# Designing a minibinder against a Rhodoluna methyltransferase

The target is methylated-DNA--protein-cysteine methyltransferase from Rhodoluna.

Target sequence: MDNFDASISFESPIGPISIYSRNNKVAAVNIGERCAHFGSSKALKDAQRQLLKYLAGKSTKFELDYELQGTEFQKAVWRQIAAIPFGKTMTYSEIAAAVGNPKAVRAVGGAVGANPIPIFIGCHRVLGATGKITGYSGGDGIPTKRALLAIEKIMAKD

Starting binder: SPPRLVLRAKSLKMLQKLFVLGRIFAKIFEANGFGEVRVRYDLESDDDDVDDEEVEREFQKEKRRASREVLRLIRAQ

All structures and binding effects described here are computed predictions, not measurements.

## Helix 1 and its partners

The first mutant combines Q16S and R23H and is predicted to bind far more weakly than the starting design. In the starting binder, Gln16 rests against target Leu52, while Arg23 lies on target Pro13 and hydrogen-bonds to its backbone. The mutant has no reliable pose, perhaps because the shorter side chains cannot reach these partners. The starting design remains the incumbent, the best so far and the parent of the next mutant.

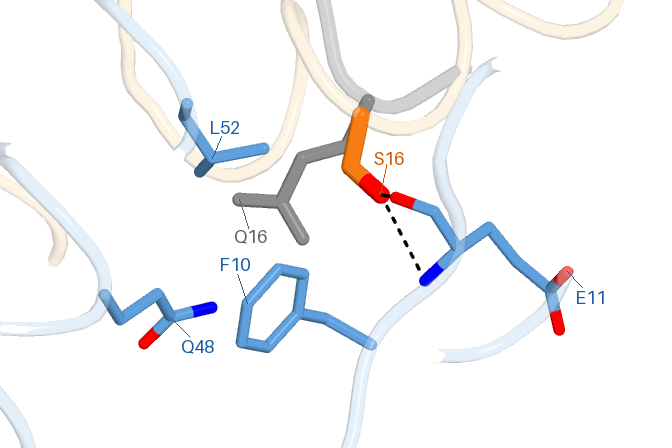
Q16S is shown near target Phe10, Glu11, Gln48 and Leu52, with the old side chain gray, the new one orange and target residues blue. Only one of the repeated predictions is pictured each time, with dashes for its possible hydrogen bonds; the text follows the consensus of the predictions, so the two can differ.

L15V, V20I and R23E together bring a large predicted loss. In the incumbent, Leu15 touches target Leu52 and Ala56, and Val20 touches target Glu11. The mutant cannot be placed with confidence. Reversing the charge at binder position 23, near the target's acidic Glu11, is a plausible cause, though either hydrophobic substitution could contribute.

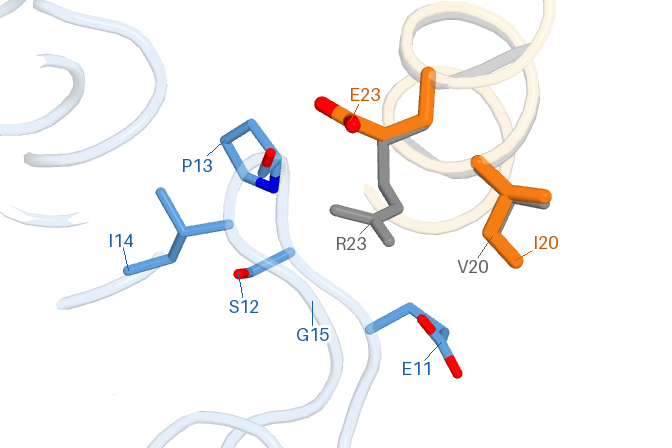
R23E and V20I are overlaid on the incumbent's pose beside target Glu11 through Gly15.

With L15V, Q16E and L73Q, predicted affinity is higher. The binder's smaller Val15 keeps target Leu52 but lets go of Ala56, which binder Phe19 now reaches. Binder Glu16 leaves target Leu52 for Phe10 and Glu11, hydrogen-bonding to the Glu11 backbone. Position 73, on binder helix 2, has no steady contact before or after. Elsewhere, binder Leu12 gains contact with target Lys53, and binder Asp42 loses its salt bridge to target Lys58. The new hydrogen bond may help anchor helix 1, but its effect is not isolated. All three substitutions are carried forward.

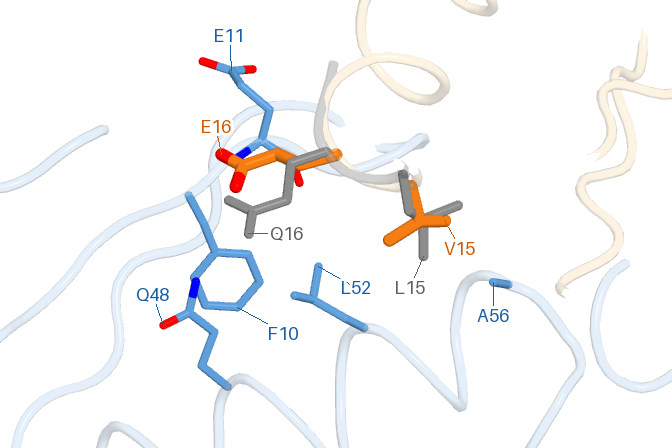
Q16E and L15V appear with target Phe10, Glu11, Gln48, Leu52 and Ala56.

## Strand 2 and the helices

R38D with K63A is predicted to be harmless, leaving binding about the same. Binder Arg38, on strand 2, only grazes target Ala150, and Asp38 has no steady partner. Neither does position 63 on helix 2, as lysine or alanine. Binder Glu16 takes over from Val15 against target Leu52 and stops packing against target Glu11. The two positive charges seem dispensable here, but the incumbent stays.

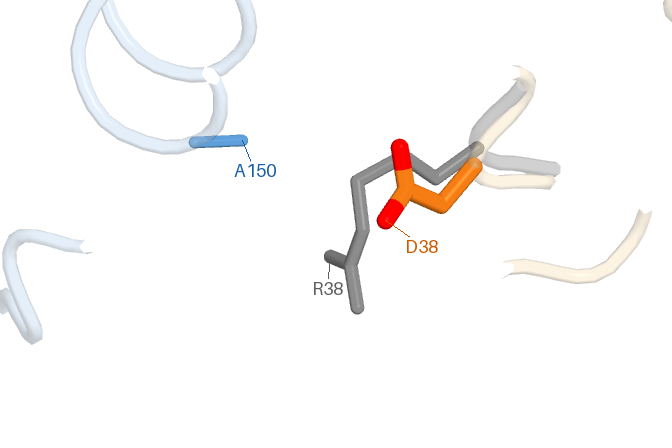
R38D is shown with target Ala150.

The pair F19Y and Y41F is predicted to diminish binding. In the incumbent, Phe19 nestles between the target's Glu11, Ser12 and Pro13 and its helical Leu52, Leu55 and Ala56. Binder Tyr41 also touches target Pro13 and Ala56. The mutant docks elsewhere, with Tyr19 against target Glu72, Phe73 and Ala76, and Phe41 against target Asn101. One reading is that the largely nonpolar site around Phe19 cannot accommodate an added hydroxyl, although removing the one at position 41 may matter too.

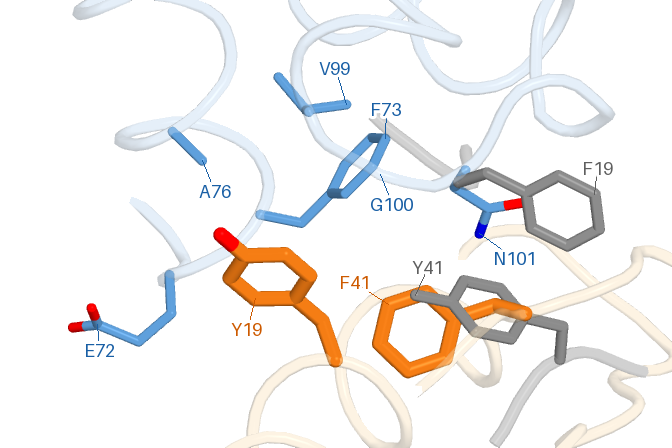
F19Y and Y41F appear on superimposed binders near target Glu72, Phe73, Ala76 and Asn101.

## The middle of helix 1

A mutant carrying V20I and R23T is predicted to bind far more weakly. The incumbent's Arg23 now forms a salt bridge with target Glu11 while lying against Pro13, and its Val20 also touches that glutamate. No dependable pose emerges for the mutant. Threonine lacks both the charge and the reach for this bridge, and isoleucine might crowd it.

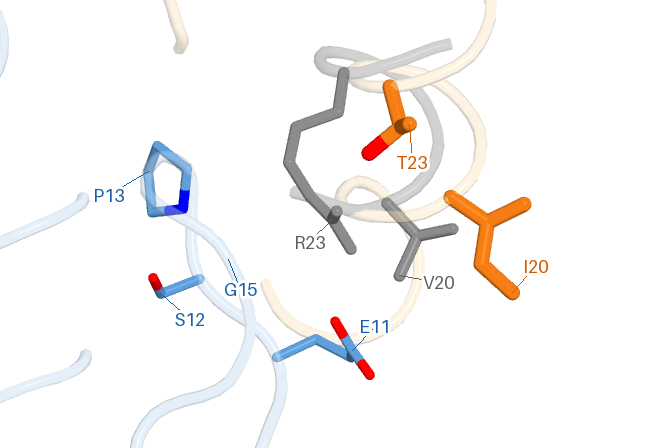
R23T and V20I are overlaid on the incumbent's pose near target Glu11, Ser12, Pro13 and Gly15.

Combining E16S with F19Y gives a large predicted loss. The binding mode becomes uncertain. Serine is probably too short to replace binder Glu16 against target Phe10 and the Glu11 backbone, while tyrosine again adds a polar group to the ring that sits between the target's loop and helix.

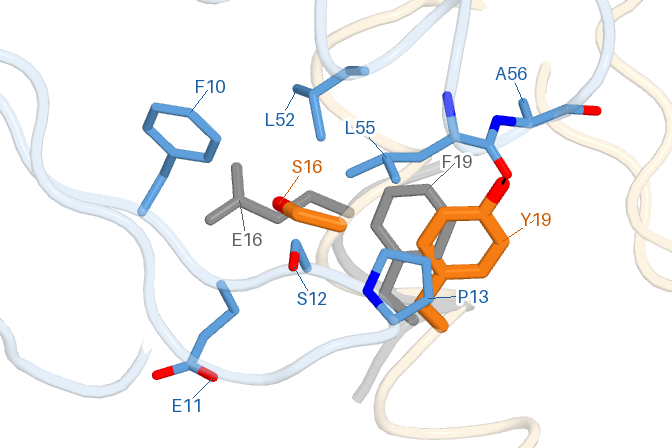
F19Y and E16S are shown with target Phe10 through Pro13, Leu52, Leu55 and Ala56.

For F19M with D42A, predicted affinity is much lower. Binder Asp42 has no steady target contact in the incumbent, so suspicion falls mainly on position 19. Methionine is hydrophobic, but its flexible chain may fill the site less well than a flat ring. There is no trustworthy pose against which to check this.

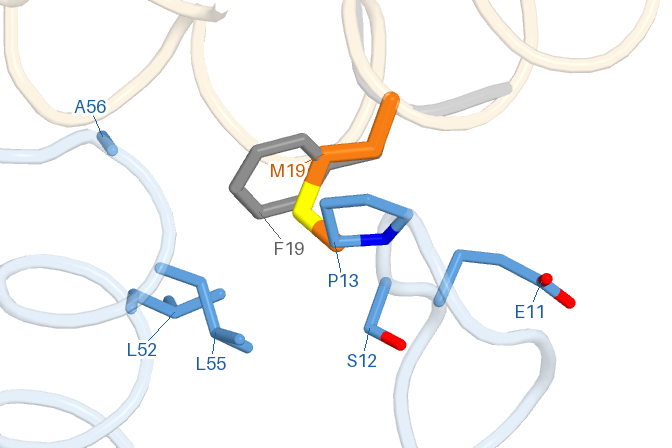
F19M is overlaid on the incumbent's pose among target Glu11 through Pro13, Leu52, Leu55 and Ala56.

F19G plus R23N is predicted to be very harmful. Glycine removes the binder's aromatic ring and tends to destabilize helices, while neutral asparagine cannot form a salt bridge with target Glu11. Either could explain why the mutant finds no convincing placement.

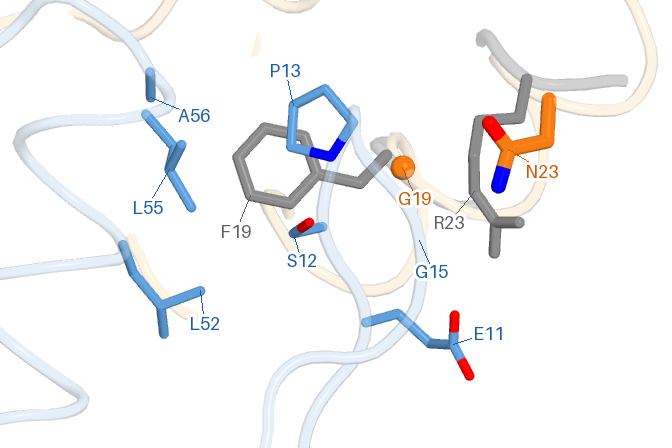
F19G and R23N are overlaid on the incumbent's pose near target Glu11, Pro13, Leu52 and Leu55.

## The rim and the center of the interface

S11N and R64E together are predicted to boost binding. Neither binder position, 11 in a loop or 64 on helix 2, contacts the target steadily before or after. Elsewhere, binder Val15 gains target Ala56, and binder Glu16 trades its contacts with target Glu11 for a hydrogen bond to Gln48. Binder Arg40 also comes near the like-charged target Lys153. These mixed shifts do not clearly explain the gain. Both substitutions join the incumbent.

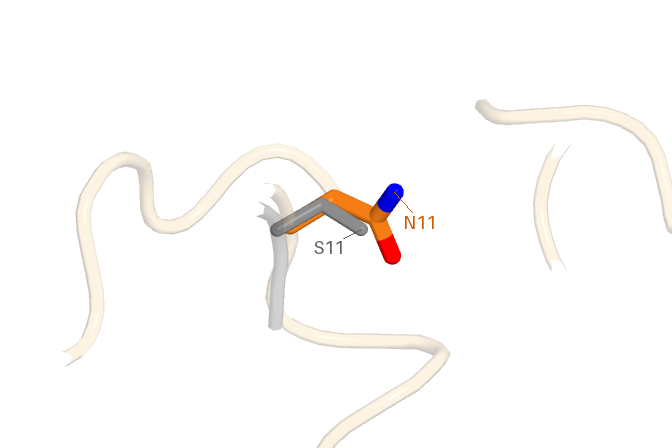
S11N is shown with no target residue near enough to draw.

The combination of E16K, E36D and R38Q yields a large predicted loss. In the incumbent, Glu16 touches target Phe10 and Leu52 and hydrogen-bonds to Gln48. Binder Arg38 rests on target Ala150, while the binder's loop residue Glu36 has no steady partner. The mutant's pose is unresolved. Lysine reverses the charge at position 16 and replaces a hydrogen-bond acceptor with a donor, which may suit this spot poorly.

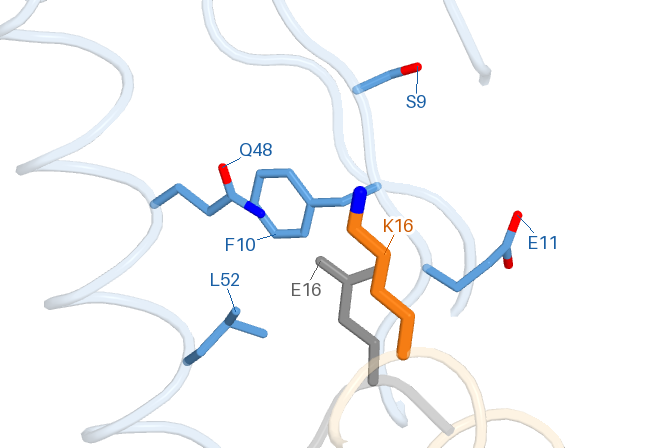
E16K appears with target Ser9, Phe10, Glu11, Gln48 and Leu52.

With R23F and Y41R, the design is predicted to bind far more weakly. The incumbent's Arg23 pairs with target Glu11, hydrogen-bonds to the Ser12 backbone and shares target Pro13 with binder Tyr41. The mutant adopts another pose, with Phe23 on target Met90 and Arg41 lacking a steady partner. Phenylalanine can make neither of arginine's polar interactions, so the ring and the charge appear not to be interchangeable.

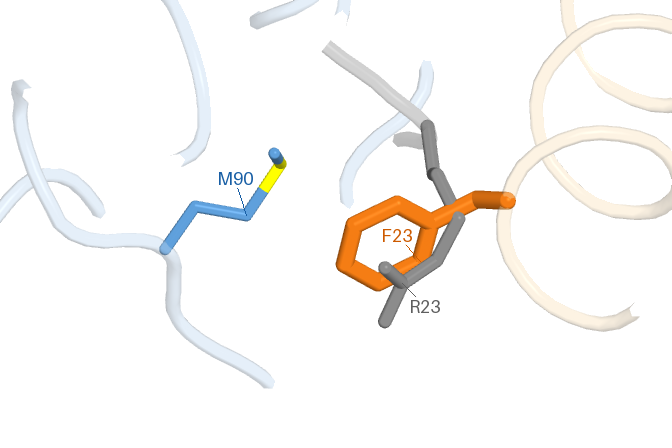
R23F appears on superimposed binders beside target Met90.

## Strand 2, the loops and their surroundings

P3V with D42E brings a predicted gain. Binder position 3, in a loop, has no steady target contact in either form, and Glu42 only brushes target Ala56, as Asp42 does. Binder Glu16 recovers its hydrogen bond to the target's Glu11 backbone, while binder Leu12 loses target Leu52 and Lys53, and binder Val15 loses target Ala56. The contacts leave the cause unclear. This mutant becomes the incumbent.

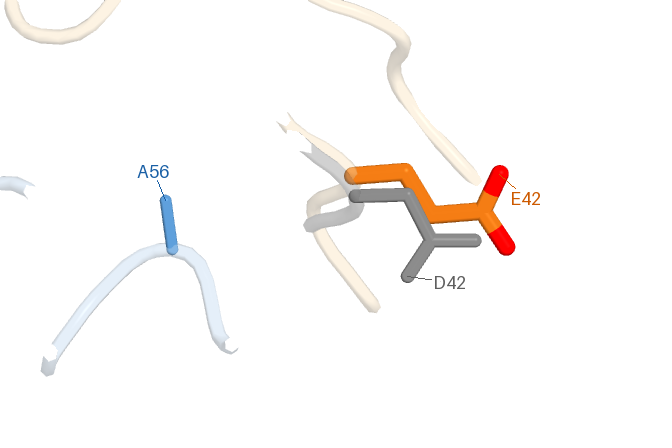
D42E is shown beside target Ala56.

V15S, R23H and L43D are predicted to diminish binding sharply. The incumbent's Val15 and Leu43 lie against target Leu52 and Lys58, respectively, and its Arg23 holds target Glu11 through Pro13. The mutant relocates: Ser15 and His23 graze target Asn101 and Glu72, and Asp43 meets target Lys103. Losing two nonpolar side chains along with the salt bridge probably undermines the original site.

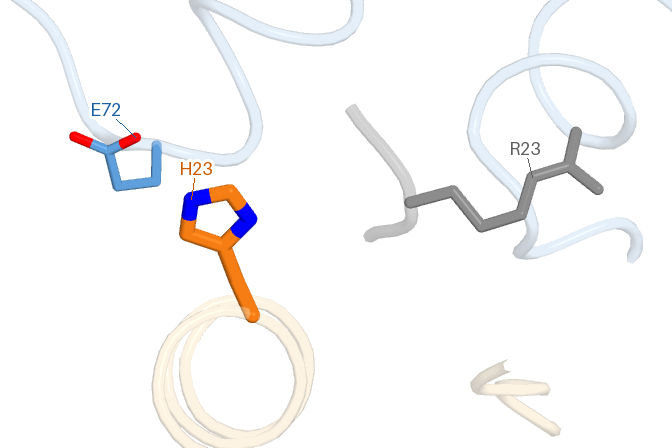
R23H appears on superimposed binders near target Glu72.

Predicted affinity is far lower for V20K with Y41D. Although a lysine at binder position 20 might in principle pair with target Glu11, no reliable complex results. Aspartate is probably a poor substitute for binder Tyr41 against the target's nonpolar Pro13 and Ala56, since burying a charge is costly.

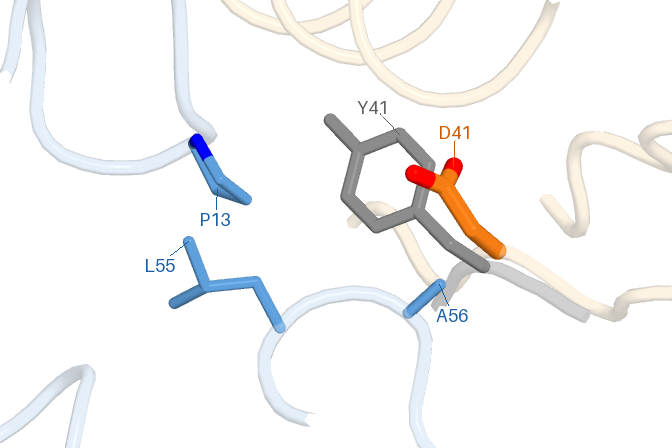
Y41D is overlaid on the incumbent's pose near target Pro13, Leu55 and Ala56.

Y41W together with D46E is predicted to be strongly harmful. Binder Trp41 keeps target Pro13 but loses Ala56. In the binder's loop, Glu46 preserves the salt bridge to target Lys53 and adds a backbone hydrogen bond to Arg49, while binder Glu16 gains packing against target Glu11. The larger ring may fit less well, but such modest contact changes do not account for the size of the loss.

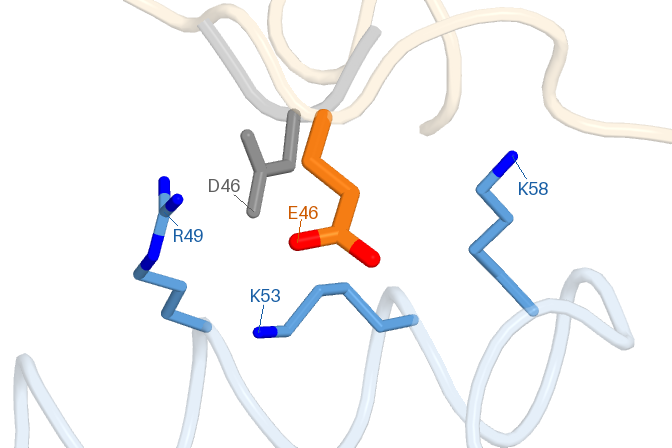
D46E is shown with target Arg49, Lys53 and Lys58.

## The whole interface

The best design carries P3V, S11N, L15V, Q16E, D42E, R64E and L73Q, and is predicted to bind far more tightly than the start, with a confidently modelled interface.

Final binder: SPVRLVLRAKNLKMVEKLFVLGRIFAKIFEANGFGEVRVRYELESDDDDVDDEEVEREFQKEKERASREVLRQIRAQ

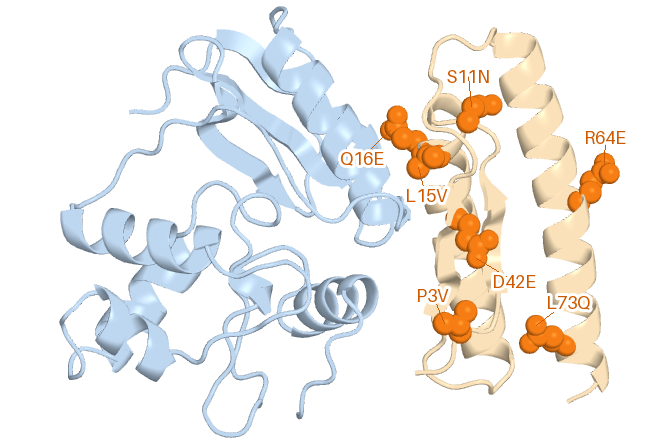
The final complex shows the target in pale blue and the binder in pale orange, with side chains that differ from the start as orange spheres.

The predictions favor three binder residues gathered around target Pro13. Phe19 sets a nonpolar ring between that loop and the target helix bearing Leu52, Leu55 and Ala56. Arg23 extends a long, positive side chain to target Glu11 and the Ser12 backbone. Tyr41 spans target Pro13 and Ala56. Every mutant altering one of these has lower predicted affinity, though none alters it alone.

Around this core, the favored binder has Glu16 to accept a hydrogen bond from the target backbone, and aliphatic side chains at positions 12, 15, 20 and 43. Its acidic Asp46 and Asp48 pair with target Lys53 and Arg49, respectively. The predictions argue against removing or hydroxylating the ring at 19, placing a neutral or acidic residue at 23, replacing Tyr41 with a charge or another ring, and using serine or lysine at 16. They favor keeping the core intact and varying the positions outside it.